# Substitutions in a nanobody against an Actinomycetota protein

Target sequence: MRIDWDTVPEAPGMRPGAVRQWVAGEQVSLTRVVTRPDAVFDGRLHHHPHEQWLVMLAGELRLEIDGERFDVTTGDLVLFQPHTVHGAVGVGSEGAEYYEWFAPARYDGLPGYVGRSPPTWKERA

Starting nanobody (VHH) sequence: QVQLVESGGGLVQAGGSLRLSCVVSGSVSNVFAIGWYRQAPGKQRELVAAIYSLNLISYVDSVKGRFTISKDNAKKTVYLQMNSLKPEDTADYFCNLRLAFRPGGQVWGQGTQVTVSS

Structure prediction before any mutation:
Amino acid sequence: MRIDWDTVPEAPGMRPGAVRQWVAGEQVSLTRVVTRPDAVFDGRLHHHPHEQWLVMLAGELRLEIDGERFDVTTGDLVLFQPHTVHGAVGVGSEGAEYYEWFAPARYDGLPGYVGRSPPTWKERA
Amino acid sequence: QVQLVESGGGLVQAGGSLRLSCVVSGSVSNVFAIGWYRQAPGKQRELVAAIYSLNLISYVDSVKGRFTISKDNAKKTVYLQMNSLKPEDTADYFCNLRLAFRPGGQVWGQGTQVTVSS
């Protein structure tokens, strides 16, 4: 089936200046994330049992995975292995738009979700 | 193809107001951002204001509280309302459209001059 983004509710992203849309199938969930250039990053990292993928659609995003930081831009593809400590730590001067998806499906950003939140937040050193 | 046509520039006294318009013509899909850049003589081009996907809005600090970006999807037009204008706002103002899924995908307008006299 074709998904129409115009029918998907918007939700806050993980920080001020980010917004996302969340869809879920039977096995996989996907988010569309937009982050403006002046979004505020606190450097917090997390881990969860879900395998996670990210593809950059526009702009630039700075990621940290297992203590290593790098930048990703349009067309770049990233895998976050299950339980890997990771997070976004910066955004480029033109902002960013990307898709992320999770297996198994993650539901904690959907309206009406009443289960446990999957991310475990790492305290900053 | 996609064209951007700016209007609304001109000469105004400090403390005055102007409204810039940018009309988008042609077919465009997968828009990541649309907004305004400016370039003063001898300076680099800087982002002034933009509307991103999912209706996020960003402004450069020097115009926050004075400028407002908005759009009218039915008219395919983006506006920049500029209030409390200062001489340092004097610049060429350019409409810009950035595309997703295309590295370096963007369209520029020809620009409109704003001159703020003291």

The target is an unannotated protein from Actinomycetota, or possibly one domain of it. The site combines nonpolar strand residues, including V19, V34, L57 and A58, with charged loop residues such as E10, R36, D38 and E94. Numbering runs sequentially along each chain, not by an antibody scheme.

Nothing here is measured: all structures and effects on binding are computed. Each variant is made from the baseline, the best design so far, and compared with it.

## S to G at position 53

In CDR2, binder S53 rests against target V34 and hydrogen-bonds to E97. Will glycine let the binder engage the target more strongly?

Result: Yes, predicted binding is stronger, and this variant becomes the baseline. G53 only grazes target R32 and V34. Binder L54 loses target V19, R20 and V34, while target R36 gains packing from binder L56 and a backbone hydrogen bond from binder I57. Glycine's flexibility may let the loop settle differently.

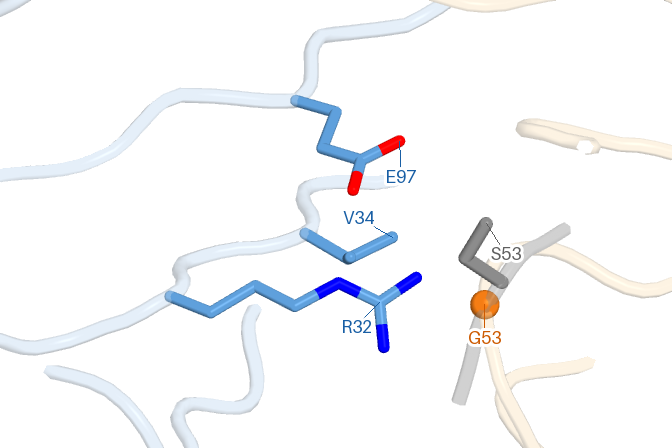
S (gray) to G (orange) at position 53, with target R32, V34 and E97 (blue). In every panel, a dashed line is a polar contact in that particular model; the discussion ignores those that don't recur across predictions.

## P to V at position 103

Binder P103, in CDR3, lies against target T74. Were the binder to carry valine here, how would it fare?

Result: Likely on par with the baseline, so proline stays. Valine also meets target T74, suggesting that either compact nonpolar side chain serves.

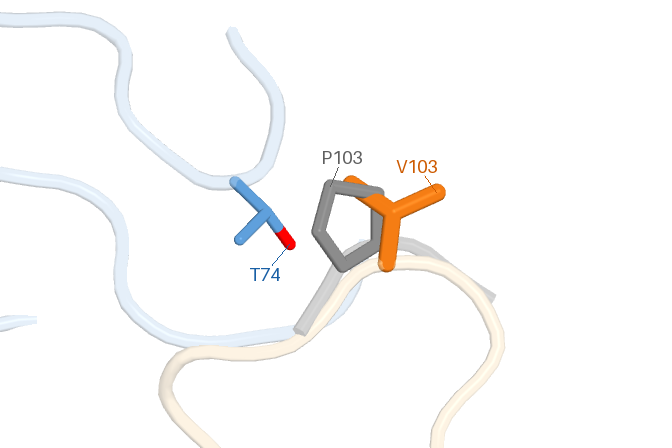
P to V at position 103, with target T74.

## F to L at position 32

In CDR1, binder F32 contacts target V34, A58, E94, G95, A96 and E97. Is the leucine variant worse at binding than the baseline?

Result: Yes, it is predicted to be far worse. Leucine keeps only target A58 and E97. Although hydrophobic, it probably cannot cover the surface that the flat ring spans.

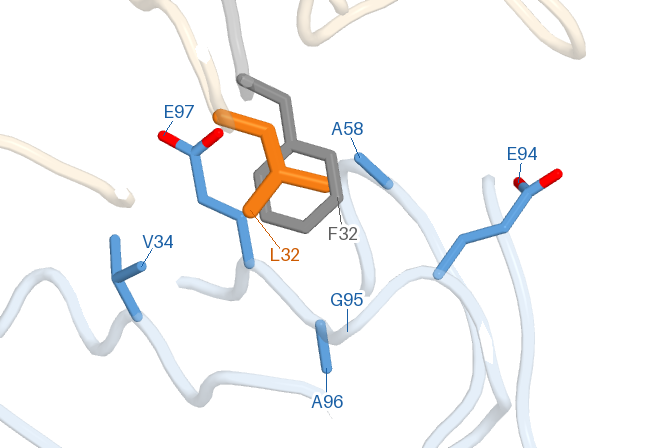
F to L at position 32, with target V34, A58 and E94 through E97.

## Y to I at position 52

Binder Y52, in CDR2, leans on target R36 and P37. Will isoleucine strengthen the binder's hold?

Result: No, binding is expected to be much weaker. No reliable bound arrangement emerges, so the new contacts are unknown. An aromatic ring may lie against arginine and proline in a way that a shorter, branched chain cannot.

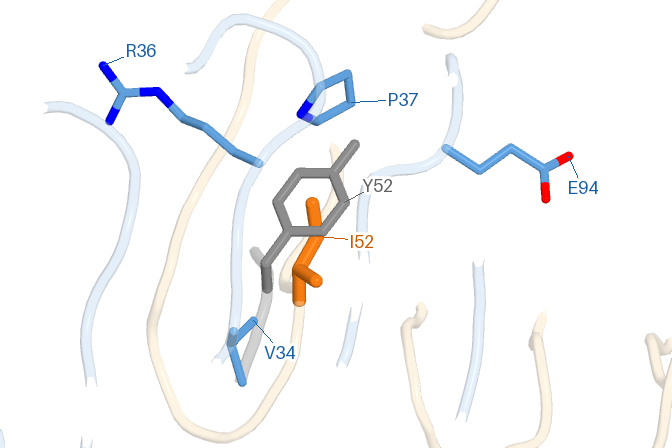
Y to I at position 52, with target V34, R36, P37 and E94.

## I to Y at position 57

Binder I57, in CDR2, makes a backbone hydrogen bond to target R36. How would the binder fare with tyrosine instead?

Result: Likely worse than the baseline. The backbone bond persists, so the contacts do not explain the decline.

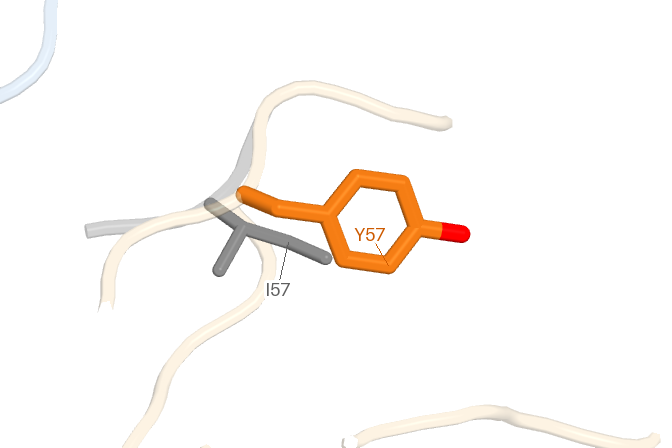
I to Y at position 57, with no target residue close enough to draw.

## S to W at position 58

In CDR2, binder S58 touches target R36 and hydrogen-bonds to D38. Is the tryptophan variant a poorer binder than the baseline?

Result: No, it is predicted to be equivalent, and serine stays. Tryptophan still meets target R36 but loses the D38 bond, and binder L56 loses target T35. Packing by the large ring may offset these losses.

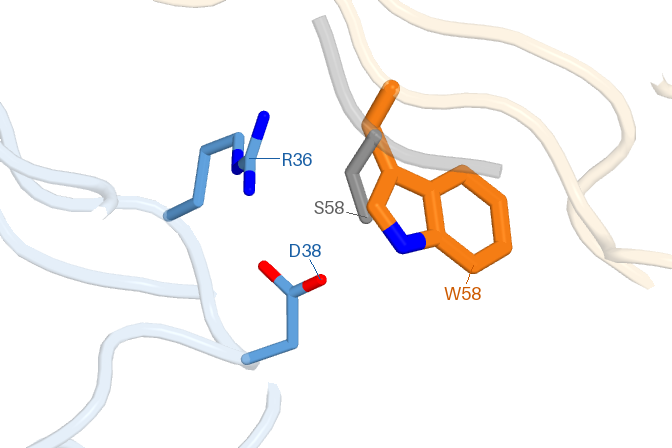
S to W at position 58, with target R36 and D38.

## L to H at position 54

Binder L54, in CDR2, sits against target E10 and Q21. Will histidine let the binder engage more strongly?

Result: No, far less strongly in the prediction. Histidine keeps target E10 but loses Q21. Its rigid, polar ring may fit the carbon portions of these side chains less well than leucine does.

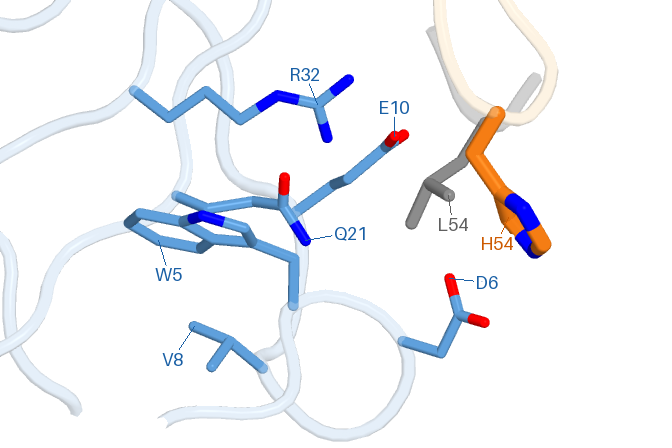
L to H at position 54, with target W5, D6, V8, E10, Q21 and R32.

## L to I at position 56

In CDR2, binder L56 nestles among target G17, V19, V34, T35 and R36. Were it isoleucine, how would the binder compare with the baseline?

Result: Likely far worse, and the variant cannot be placed on the target with confidence. Isoleucine matches leucine in size but branches nearer the backbone, which suggests that shape matters here.

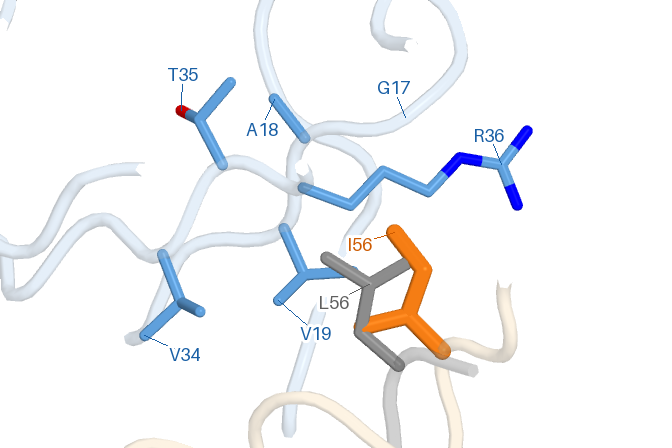
L to I at position 56, with target G17, A18, V19, V34, T35 and R36.

## L to A at position 56

The baseline retains binder L56, against target G17, V19, V34, T35 and R36. Is the alanine variant worse at binding?

Result: Yes, computed binding is far worse, with no dependable structure of the complex. A lone methyl group probably leaves this largely nonpolar patch unfilled.

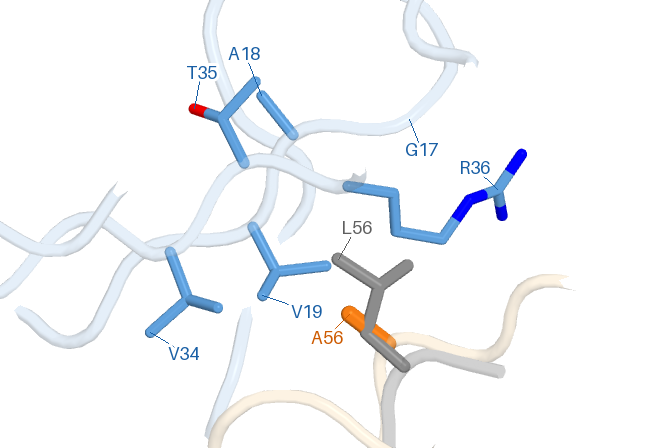
L to A at position 56, with target G17 through V19 and V34 through R36.

## L to W at position 56

Binder L56 bridges target G17 and V19 and the stretch from V34 to R36. Will tryptophan give a stronger grip?

Result: No, a much weaker one is predicted, and the binding geometry is again uncertain. The ring is probably too bulky. Together, the substitutions here point to a need for both leucine's size and its shape.

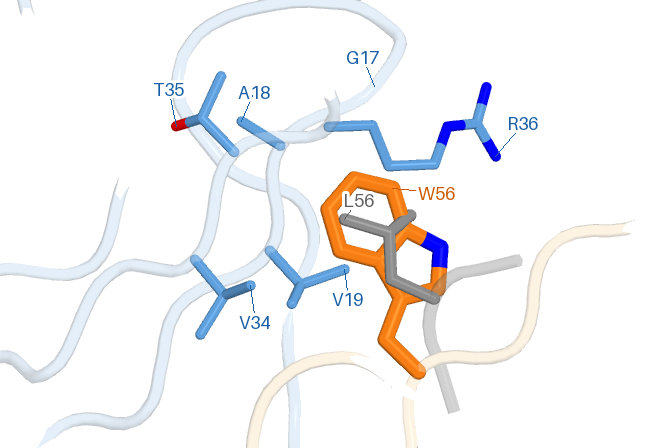
L to W at position 56, with target G17, A18, V19, V34, T35 and R36.

## F to D at position 32

The ring of binder F32 covers target V34, A58 and E94 through E97. How would the binder fare with aspartate at this CDR1 position?

Result: Likely far worse than the baseline, with no trustworthy placement on the target. Like leucine, aspartate lacks the broad ring, and its negative charge may also repel target E94 and E97.

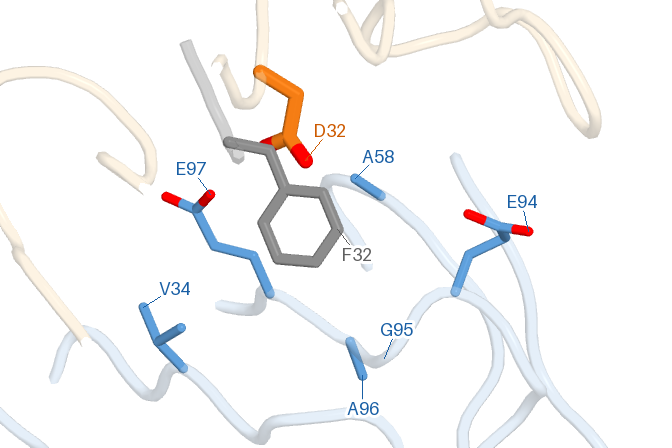
F to D at position 32, with target V34, A58 and E94 through E97.

## L to Y at position 99

Binder L99, in CDR3, only brushes target A58. Is the tyrosine variant worse at binding than the baseline?

Result: No, it is predicted to be better, and Y99 joins G53 in the new baseline. Tyrosine likewise just skims target A58, while binder R98 stops packing against target E94 but keeps their salt bridge. These contacts do not account for the gain; an effect on the shape of CDR3 is one possibility.

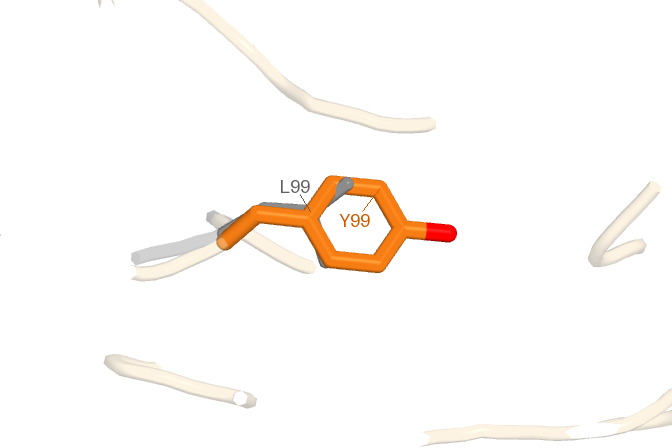
L to Y at position 99, with no target residue near enough to show.

## A to F at position 100

In CDR3, binder A100 makes faint contact with target L57, A58 and E97. Will phenylalanine let the binder hold on more tightly?

Result: No, modelled binding is far weaker. The ring does pack against target L57 and E97, so the contacts alone leave the drop unexplained. Its bulk may strain the loop where neighboring binder F101 bonds to the target backbone.

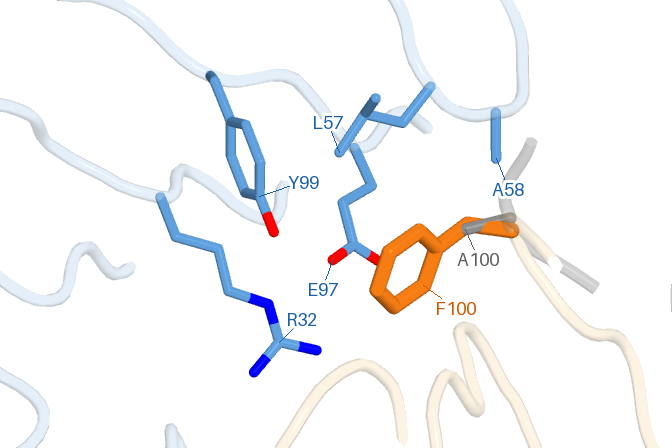
A to F at position 100, with target R32, L57, A58, E97 and Y99.

## A to S at position 33

Binder A33, in CDR1, has no consistent contact with the target. Were the binder to carry serine here, how would it fare?

Result: Likely level with the baseline, so alanine stays. Serine makes no lasting contact either, which may be why it matters little. Binder R98 regains its packing against target E94, without evident benefit.

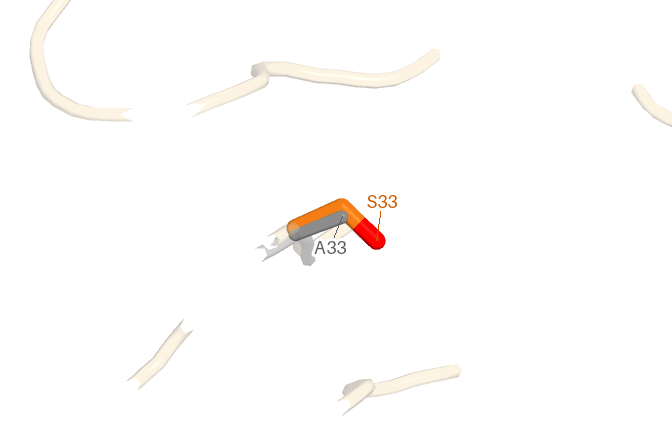
A to S at position 33, with no target residue close enough to draw.

## I to Q at position 57

The baseline retains binder I57 in CDR2, with its backbone hydrogen bond to target R36. Is the glutamine variant worse at binding?

Result: No, it is predicted to be equivalent, and isoleucine stays. The backbone bond remains, as it does with tyrosine. The bond thus seems indifferent to the side chain, although tyrosine's poorer outcome suggests that the position has other limits.

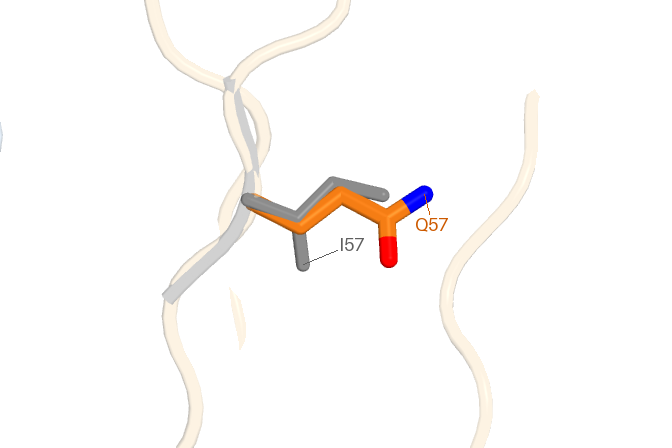
I to Q at position 57, with no target residue near enough to show.

## The best design

The best design carries S to G at position 53 and L to Y at position 99. It is predicted to bind far better than the starting nanobody, with moderate confidence in the modelled interface.

Final sequence: QVQLVESGGGLVQAGGSLRLSCVVSGSVSNVFAIGWYRQAPGKQRELVAAIYGLNLISYVDSVKGRFTISKDNAKKTVYLQMNSLKPEDTADYFCNLRYAFRPGGQVWGQGTQVTVSS

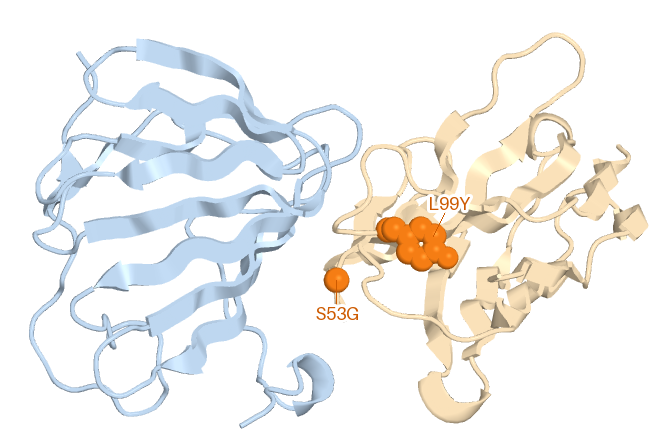
The whole final complex, with the target pale blue, the binder pale orange and the substituted positions 53 and 99 as orange spheres.

## What this target wants from a binder

The predictions favor closely fitted packing from CDR1 and CDR2. That means aromatic rings at binder F32, over target A58 and E94 through E97, and at binder Y52, against target R36 and P37. It also means leucine at binder position 54, beside target D6, E10 and Q21, and at position 56, on the patch around target V19 and V34. Elsewhere in the binder, they favor glycine at 53, tyrosine at 99 and a small residue at 100.

Polar links complete the modelled interface. Binder L54, I57 and F101 make backbone hydrogen bonds with target E10, R36 and L57, respectively, and binder R98 forms a salt bridge with target E94.

The binder tolerates serine at 33, glutamine at 57, tryptophan at 58 and valine at 103, each without predicted gain. The predictions argue against giving up the rings at 32 and 52, changing leucine's size or branching at 56, and introducing histidine at 54, tyrosine at 57 or phenylalanine at 100.